Interviewer: An aspartate in one loop of the target sits among glutamine, arginine and threonine side chains of the binder, an antibody Fv. The target is the 10 kDa chaperonin from Actinomycetes: MARSEITAQPTSARDGLELSFESANADGNSVANTGQQVTVVRSSASSDRLVTQVTGGVVRGLALNDPDVTVPAGSTVVLGPWPTIYNQDDGTVHLDYDDETSLEVAVIEVG

The starting design is: VH: QVQLKQSGPGLVQPSQSLSITCTVSGFSLTDQKVHWVRQSPGKGLEWLGVILPRGLTRYNTPFTSRLSINKDNSKSQVFFKMNSLQSNDTAIYYCARLTINRDSSEIYWGQGTLVTVSA VL: DILLTQSPVILSVSPGERVSFSCRASQSVSDYLHWYQQRTNGSPRLLIKYATELVSGIPSRFSGSGSGTDFTLSINSVESEDIADYYCQQKHDGIITFGAGTKLELK

This is the structural model for those sequences.
Amino acid sequence: MARSEITAQPTSARDGLELSFESANADGNSVANTGQQVTVVRSSASSDRLVTQVTGGVVRGLALNDPDVTVPAGSTVVLGPWPTIYNQDDGTVHLDYDDETSLEVAVIEVG
Amino acid sequence: QVQLKQSGPGLVQPSQSLSITCTVSGFSLTDQKVHWVRQSPGKGLEWLGVILPRGLTRYNTPFTSRLSINKDNSKSQVFFKMNSLQSNDTAIYYCARLTINRDSSEIYWGQGTLVTVSA
Amino acid sequence: DILLTQSPVILSVSPGERVSFSCRASQSVSDYLHWYQQRTNGSPRLLIKYATELVSGIPSRFSGSGSGTDFTLSINSVESEDIADYYCQQKHDGIITFGAGTKLELK
Repeated sequence: MARSEITAQPTSARDGLELSFESANADGNSVANTGQQVTVVRSSASSDRLVTQVTGGVVRGLALNDPDVTVPAGSTVVLGPWPTIYNQDDGTVHLDYDDETSLEVAVIEVG
Repeated sequence: QVQLKQSGPGLVQPSQSLSITCTVSGFSLTDQKVHWVRQSPGKGLEWLGVILPRGLTRYNTPFTSRLSINKDNSKSQVFFKMNSLQSNDTAIYYCARLTINRDSSEIYWGQGTLVTVSA
Repeated sequence: DILLTQSPVILSVSPGERVSFSCRASQSVSDYLHWYQQRTNGSPRLLIKYATELVSGIPSRFSGSGSGTDFTLSINSVESEDIADYYCQQKHDGIITFGAGTKLELK
């Protein structure tokens, strides 16, 4: 029950998508990853935030690196799409934050 | 049930190191941060640092040179080590979950470890 | 680092009185300010989160107000079980800070 799962929001060519954000969870977030999603991180912070994609994937016996992305103060950053080889055993990717405060996240299903 | 169980109390001589093990149950260290906080009569509650699920650590500024937090996920254990203790480090040391979100909160404290630094 | 200044150091009141605890931050923390109660020999218990939100299971006599730099915790009718130390806490840039606390005593 630690991480909060973010539900992907499908795009619509006819109506557009009014994107809905939720607060970044203090223990991180998870996203059911199809390989066709992007994650939007919007910051209202006065300083930079670090977002880490925590992979569970192993390729040829080697663990994949956990990429770190800086979200500059007051900016919005788009992450992904992530290949499904980055998925945890349950089919999700995990997002960790050094500081979740003043961050909002949304996930878009593209495609 | 979420529990954090700490190693027993300690008497530490000046300039020596403190080691405390926090064994957690009811949650996974791959999903949750674990914080360390101490409490003394003179300083009240003082946050020391945190270890994140991936193992990244953050330490309060006065402690960066002498504090080390590590963990073993498979054993559900977090290891706290602080070097060069002096008498003003006498306190009760806690490991804790301090999760506060708008829609929920999960606050759990270990039972505390009384650490006395002899003169 | 953000400094949290709590005042007064000690509050002495009679049962049934209204009391207020002050916490001032050295710079804005928006509403990322939380209040804890700690009874003698107990662990700190979260009362108020995000400056104003009462935590589930906490009596409705507790309330919080403020934003930015000036915050207040209030008890509208103090009871004997409210004898405790009260701390404010904030998180900024990954660092957690507590105030020095305010002790509540009953006369």

How do they meet?

Designer: That aspartate is Asp27. Binder residues carry H: or L: for the heavy or light chain, target residues have no prefix, and numbering is sequential along each chain. The heavy chain covers the Asp27 loop, and both chains meet the acidic stretch from Asp98 to Glu100. All structures and binding changes here are computed, not measured in a lab.

Interviewer: Call the best design so far the parent. Does the first candidate, H:Lys33→Ser + H:Asn101→Leu, bind better?

Designer: No, it is predicted to bind far worse. In the parent, H:Lys33 forms a salt bridge with Glu100 and hydrogen bonds to the backbone of Ala26 and Tyr97. H:Asn101 rests against Asn25 and also bonds to the Ala26 backbone. Serine lacks lysine's reach and charge, and leucine's side chain cannot hydrogen bond. The candidate has no reliable placement on the target, and either swap could be responsible.

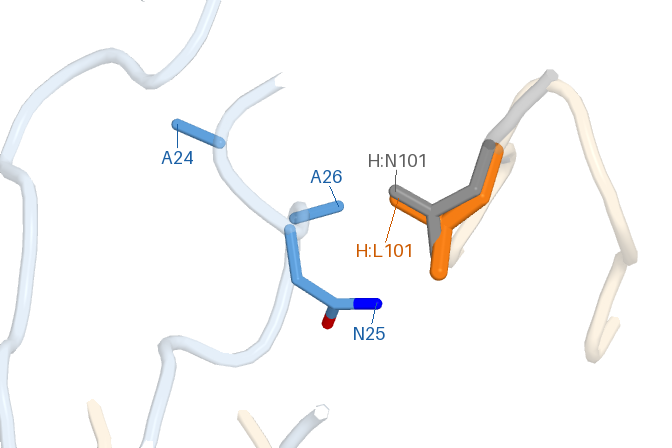
H:Asn101→Leu overlaid on the parent's pose, with the old side chain gray, the new one orange, and target residues Ala24, Asn25 and Ala26 blue. Only one of the repeated predictions is pictured each time, with dashes for its possible hydrogen bonds; only those that persist from model to model count as bonds in the text.

Interviewer: Is it true that H:Arg97→Leu leaves binding unaffected?

Designer: No, predicted binding drops sharply. The arginine, at the base of CDR-H3, forms a salt bridge with Asp27. With leucine the pose becomes uncertain, plausibly because a hydrocarbon side chain cannot balance that negative charge.

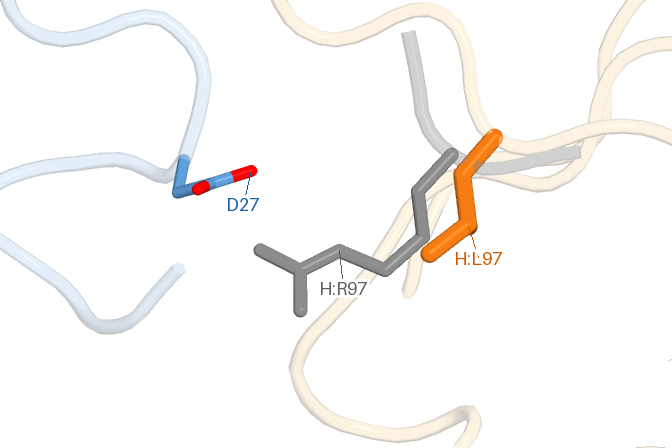
H:Arg97→Leu beside target Asp27.

Interviewer: Does H:Arg102→Glu bind more tightly or more loosely than the parent?

Designer: Far more loosely, by prediction. The arginine only grazes Ser23, yet glutamate leaves no dependable pose. So light a contact explains little, though reversing a positive charge near an acidic surface may be costly.

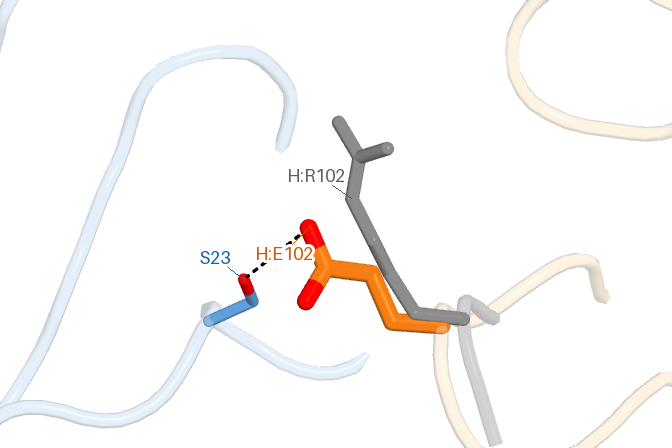
H:Arg102→Glu beside target Ser23.

Interviewer: How does H:Arg54→Gln + H:Thr99→Ser change affinity?

Designer: It is predicted to raise it, and this candidate becomes the parent. H:Arg54 lies against Thr52 and Asp66 and pairs with Asp68, whereas glutamine just brushes Thr52 and Asp96. H:Thr99 bonds to Asp27, which serine hardly reaches. Meanwhile H:Asn101 gains hydrogen bonds to Asp27's side chain and backbone, H:Gln32 eases off Asp27, and H:Lys33 loses its Tyr97 bond. The smaller residues may let the loops settle differently, but neither swap can take the credit alone.

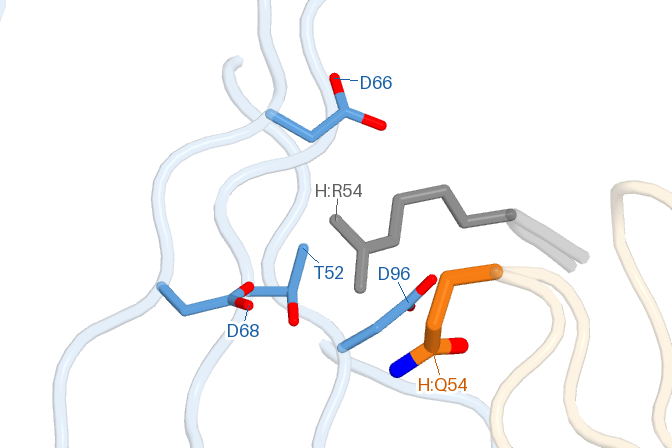
H:Arg54→Gln among target Thr52, Asp66, Asp68 and Asp96.

Interviewer: Does binding survive H:Arg102→Lys + L:Gly94→Leu intact?

Designer: No, it weakens greatly in the model. Lysine keeps the charge but loses arginine's light touch on Ser23 and Asn25. Leucine keeps glycine's backbone hydrogen bond to Asp99 and adds packing there. L:Lys91 gains a salt bridge with Asp99, while H:Asn101 loses its bonds to Asp27. The effects of the two swaps cannot be separated.

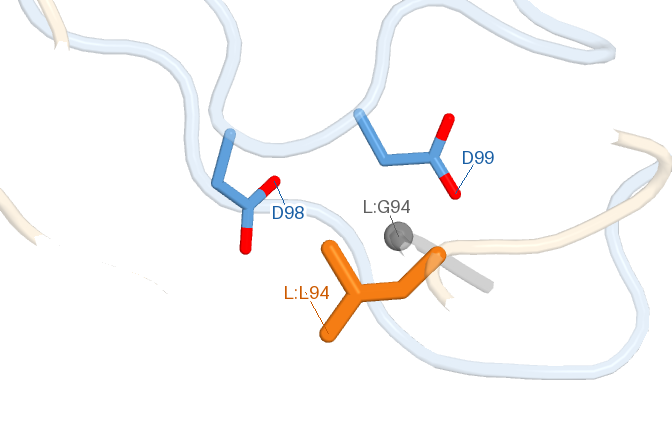
L:Gly94→Leu beside target Asp98 and Asp99.

Interviewer: Does the binder do better with L:Gly94→Asn?

Designer: No, predicted binding is worse. Asparagine preserves the backbone bond to Asp99 and adds a hydrogen bond to Asp98. Across the interface, however, H:Lys33 loses its bond to Ala26, and H:Asn101 those to Asn25 and the Asp27 backbone. A side chain at this CDR-L3 position may shift how the whole binder sits.

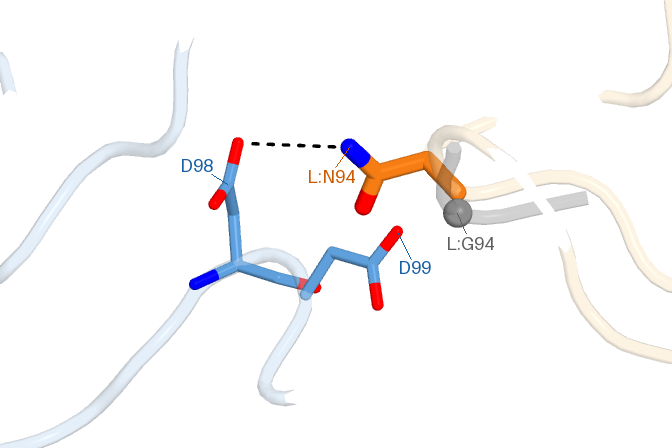
L:Gly94→Asn beside target Asp98 and Asp99.

Interviewer: Would H:Glu106→Ile leave binding unaffected?

Designer: No, binding is expected to drop. This CDR-H3 glutamate has no lasting contact with the target, and isoleucine only skims Ala2. The contacts do not explain the loss.

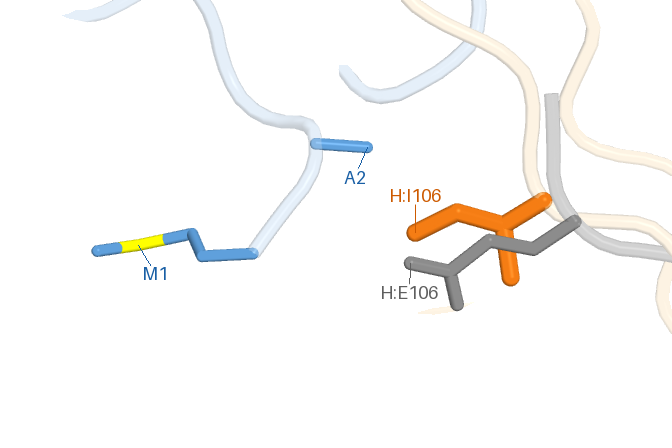
H:Glu106→Ile near target Met1 and Ala2.

Interviewer: Is binding tighter or looser with H:Ile100→Val?

Designer: Looser, in the prediction. Both residues just brush Ala26. H:Thr30 gains a backbone bond to Arg3, and H:Asn101 trades its Asp27 backbone bond for packing against Ala26. Isoleucine's extra carbon may help support the shape of CDR-H3.

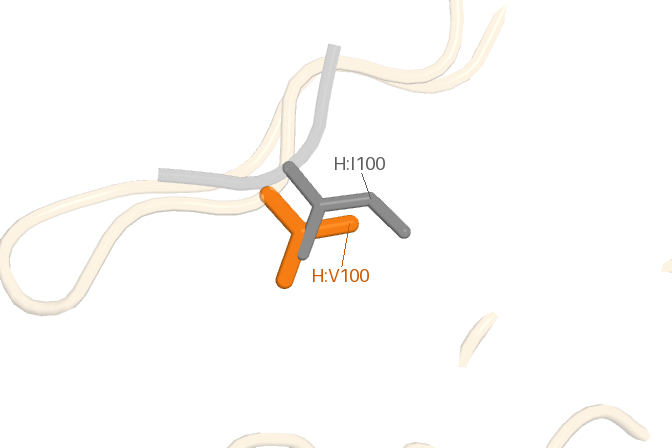
H:Ile100→Val, with no target residue close enough to draw.

Interviewer: What does H:Pro53→Asp + H:Ser99→Asn do to affinity?

Designer: It lowers predicted affinity steeply. In the parent, the proline lightly touches Asp96 and the serine Asp27, while the candidate has no trustworthy pose. An aspartate near Asp96 could be repelled, and asparagine could crowd the Asp27 loop, but neither effect is isolated.

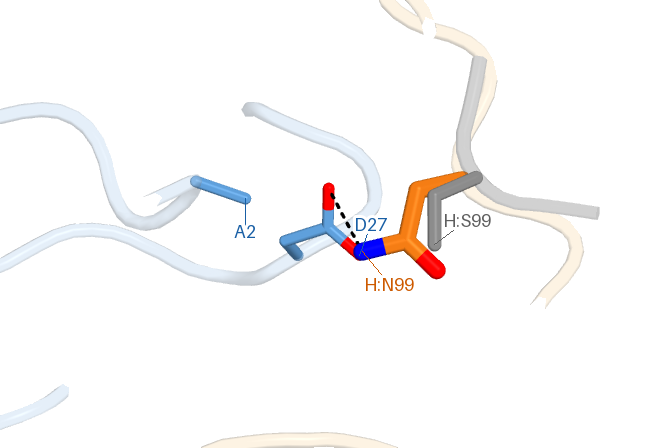
H:Ser99→Asn near target Ala2 and Asp27.

Interviewer: Does binding come through H:Leu52→Ile intact?

Designer: No, modelled binding is much weaker. This CDR-H2 leucine lies against Asp98, whereas isoleucine only grazes Tyr97. H:Lys33 and H:Asn101 lose their bonds to the backbone of Ala26 and Asp27 respectively, although L:Lys91 gains a salt bridge with Asp99. The two side chains are isomers, so the position of the branch probably matters.

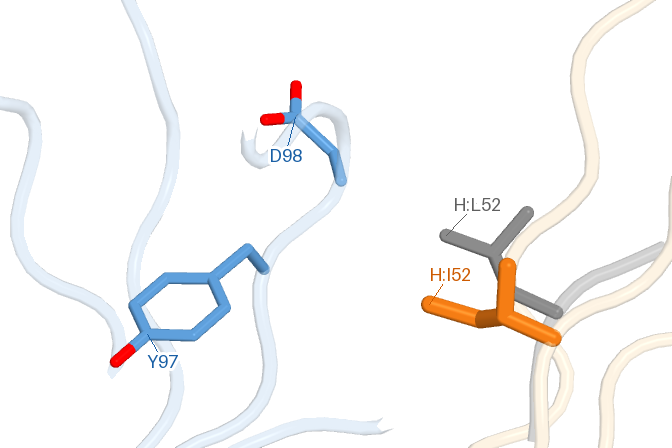
H:Leu52→Ile beside target Tyr97 and Asp98.

Interviewer: Does H:Asn101→Tyr bind the target better?

Designer: No, far worse, according to the prediction. The asparagine nestles along the target loop, hydrogen bonding to Asn25, Ala26 and Asp27. Tyrosine gives no convincing pose, probably because its large ring cannot reproduce the bonds of a compact amide.

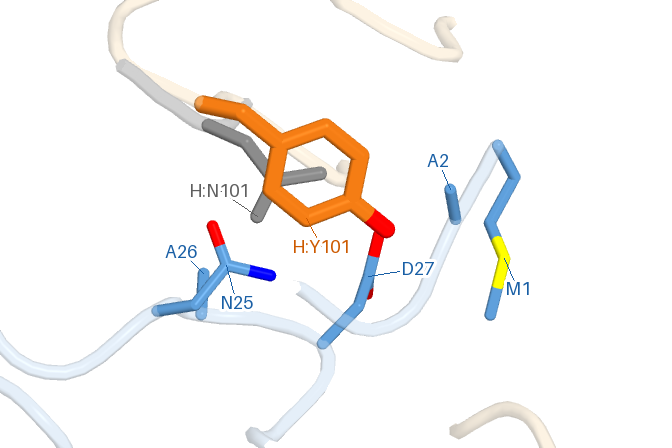
H:Asn101→Tyr overlaid on the parent's pose, near target Met1, Ala2, Asn25, Ala26 and Asp27.

Interviewer: Is it true that H:Ser99→His makes no difference?

Designer: No, computed binding falls a long way. Histidine presses against Asp27 and hydrogen bonds to it, where serine makes only slight contact, and H:Arg97 regains its Asp27 salt bridge. But H:Asn101 loses its bonds to Asp27, and H:Leu52 comes away from Asp98. The added bulk seems to make a local contact at the expense of the wider fit.

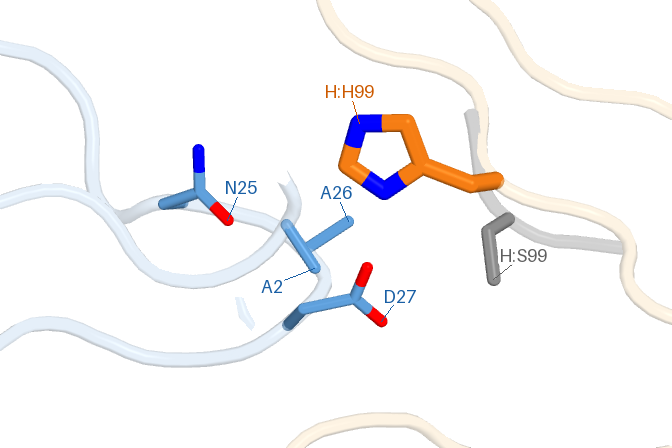
H:Ser99→His among target Ala2, Asn25, Ala26 and Asp27.

Interviewer: Does H:Gln32→Tyr hold the target more tightly or more loosely?

Designer: More tightly, by prediction, so it becomes the parent. The CDR-H1 glutamine only skims Asp27, while tyrosine settles against Ala2. H:Thr30 gains a backbone bond to Arg3, and H:Arg102 now packs against and bonds to Ser23. The ring plausibly gives the target's N-terminus a broad surface to rest on.

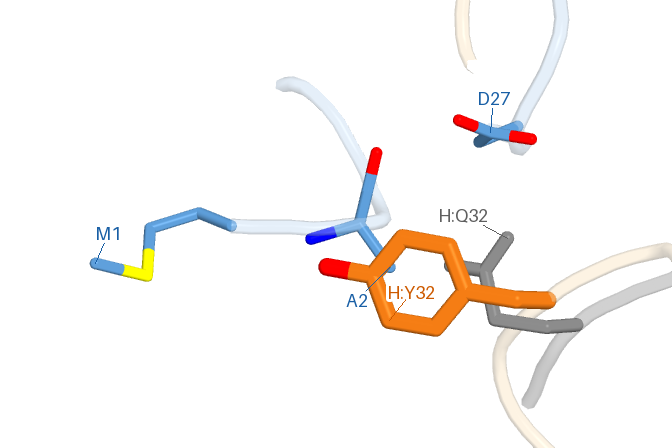
H:Gln32→Tyr near target Met1, Ala2 and Asp27.

Interviewer: How does H:Gln54→Arg + H:Ser105→Ala change affinity?

Designer: Predicted affinity is about unchanged, so the parent stays. The restored arginine replaces glutamine's faint contacts with a hydrogen bond to Thr52 and salt bridges to Asp66 and Asp68. Neither residue at H:105 makes steady contact, and H:Arg102 loses its Ser23 bond. Salt bridges may bring little here, since charged groups give up water to form them, though the second swap clouds that reading.

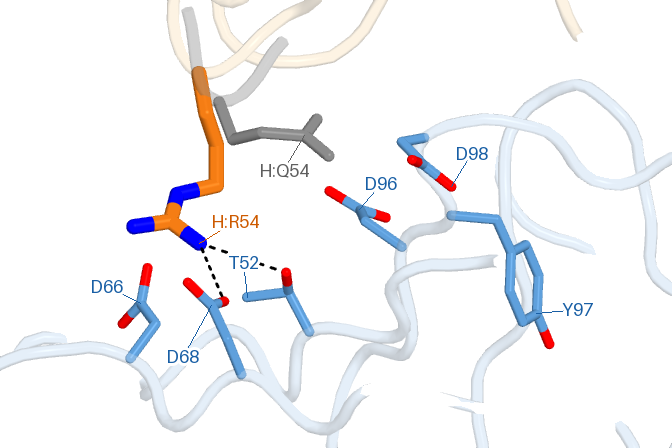
H:Gln54→Arg among target Thr52, Asp66, Asp68, Asp96, Tyr97 and Asp98.

Interviewer: Does binding survive H:Pro53→Gln intact?

Designer: Yes, and it is predicted to improve, making this the new parent. Proline hardly touches Asp96. Glutamine lies against it and hydrogen bonds to the Asp27 backbone, linking two parts of the site. H:Gln54 gains a bond to Asp96, H:Lys33 recovers its Tyr97 bond, and H:Asp31 meets Ala2. These gains apparently outweigh H:Asn101 losing its Asp27 bonds and its packing with Asn25.

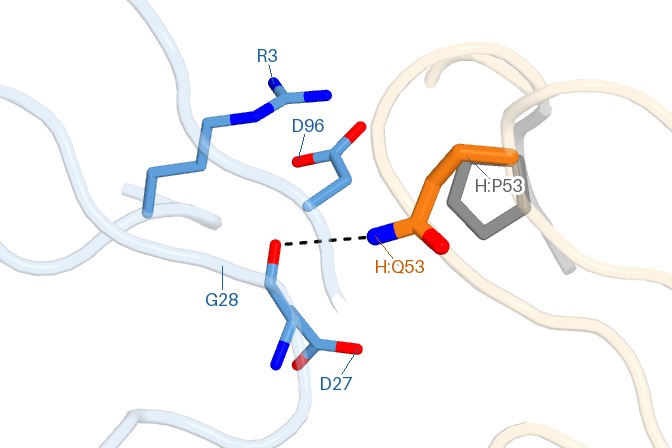
H:Pro53→Gln among target Arg3, Asp27, Gly28 and Asp96.

Interviewer: Is binding better with L:Tyr32→His?

Designer: No, it is modelled as about the same, and the parent stays. This CDR-L1 tyrosine rests on Thr101 and bonds to the Ser102 backbone, while histidine only brushes both. Elsewhere H:Lys33 pairs with Glu100 and H:Asn101 meets Asn25 again, which may compensate, although H:Glu106 comes near the like-charged Asp27.

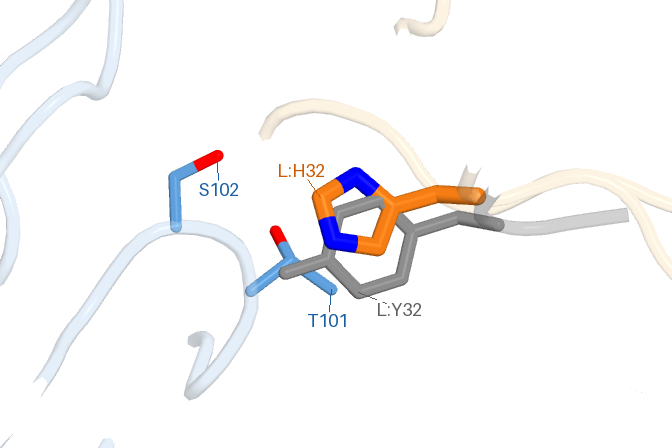
L:Tyr32→His beside target Thr101 and Ser102.

Interviewer: Would H:Ser99→Arg leave binding unaffected?

Designer: No, predicted binding drops. In this parent, serine hydrogen bonds to Asp27. Arginine forms a salt bridge there and reaches the backbone of Met1 and Ala2. Those contacts alone do not explain a loss, but as with histidine, the position seems to disfavor bulk.

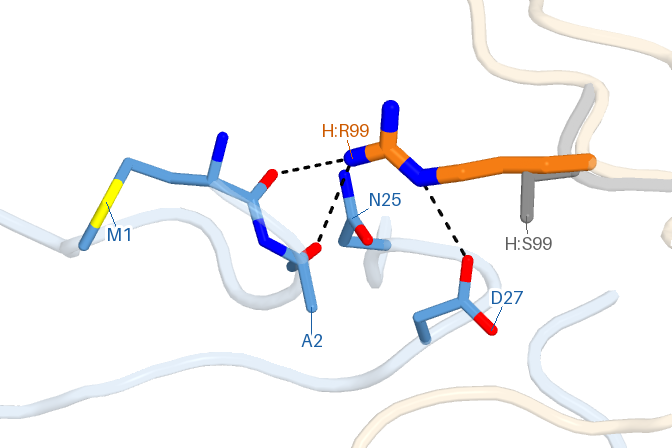
H:Ser99→Arg among target Met1, Ala2, Asn25 and Asp27.

Interviewer: Which design is best overall?

Designer: The one carrying H:Gln32→Tyr + H:Pro53→Gln + H:Arg54→Gln + H:Thr99→Ser. It is predicted to bind far better than the start, with a confidently modelled interface. Its sequence is: VH: QVQLKQSGPGLVQPSQSLSITCTVSGFSLTDYKVHWVRQSPGKGLEWLGVILQQGLTRYNTPFTSRLSINKDNSKSQVFFKMNSLQSNDTAIYYCARLSINRDSSEIYWGQGTLVTVSA VL: DILLTQSPVILSVSPGERVSFSCRASQSVSDYLHWYQQRTNGSPRLLIKYATELVSGIPSRFSGSGSGTDFTLSINSVESEDIADYYCQQKHDGIITFGAGTKLELK

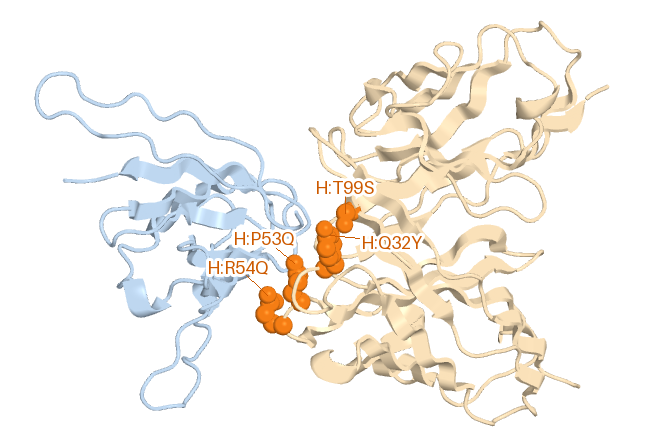
The final complex, with the target pale blue, the binder pale orange, and side chains that differ from the start as orange spheres.

Interviewer: What does this target want from a binder?

Designer: Around Asp27 and the N-terminus, the predictions favor an aromatic ring at H:32, a small hydrogen-bonding serine at H:99, and asparagine at H:101 bonded to the Ala26 backbone. They favor glutamine at H:53 spanning Asp27 and Asp96, and leucine at H:52 against Asp98. The best design also keeps H:Lys33 bonded to the target backbone, and pairs H:Asp31 with Arg3, H:Arg58 with Asp98, L:Lys91 with Glu100, and L:Asp93 with Arg49, though no single swap tests these. H:54 and L:32 appear more tolerant.

The predictions disfavor bulk at H:99 or H:101 and a side chain in place of L:Gly94. They also favor keeping H:Arg97, H:Ile100, H:Arg102 and H:Glu106, even where direct contact is slight. Acidic as this site is, an extra salt bridge does not reliably improve predicted binding, and close-fitting neutral side chains fare better.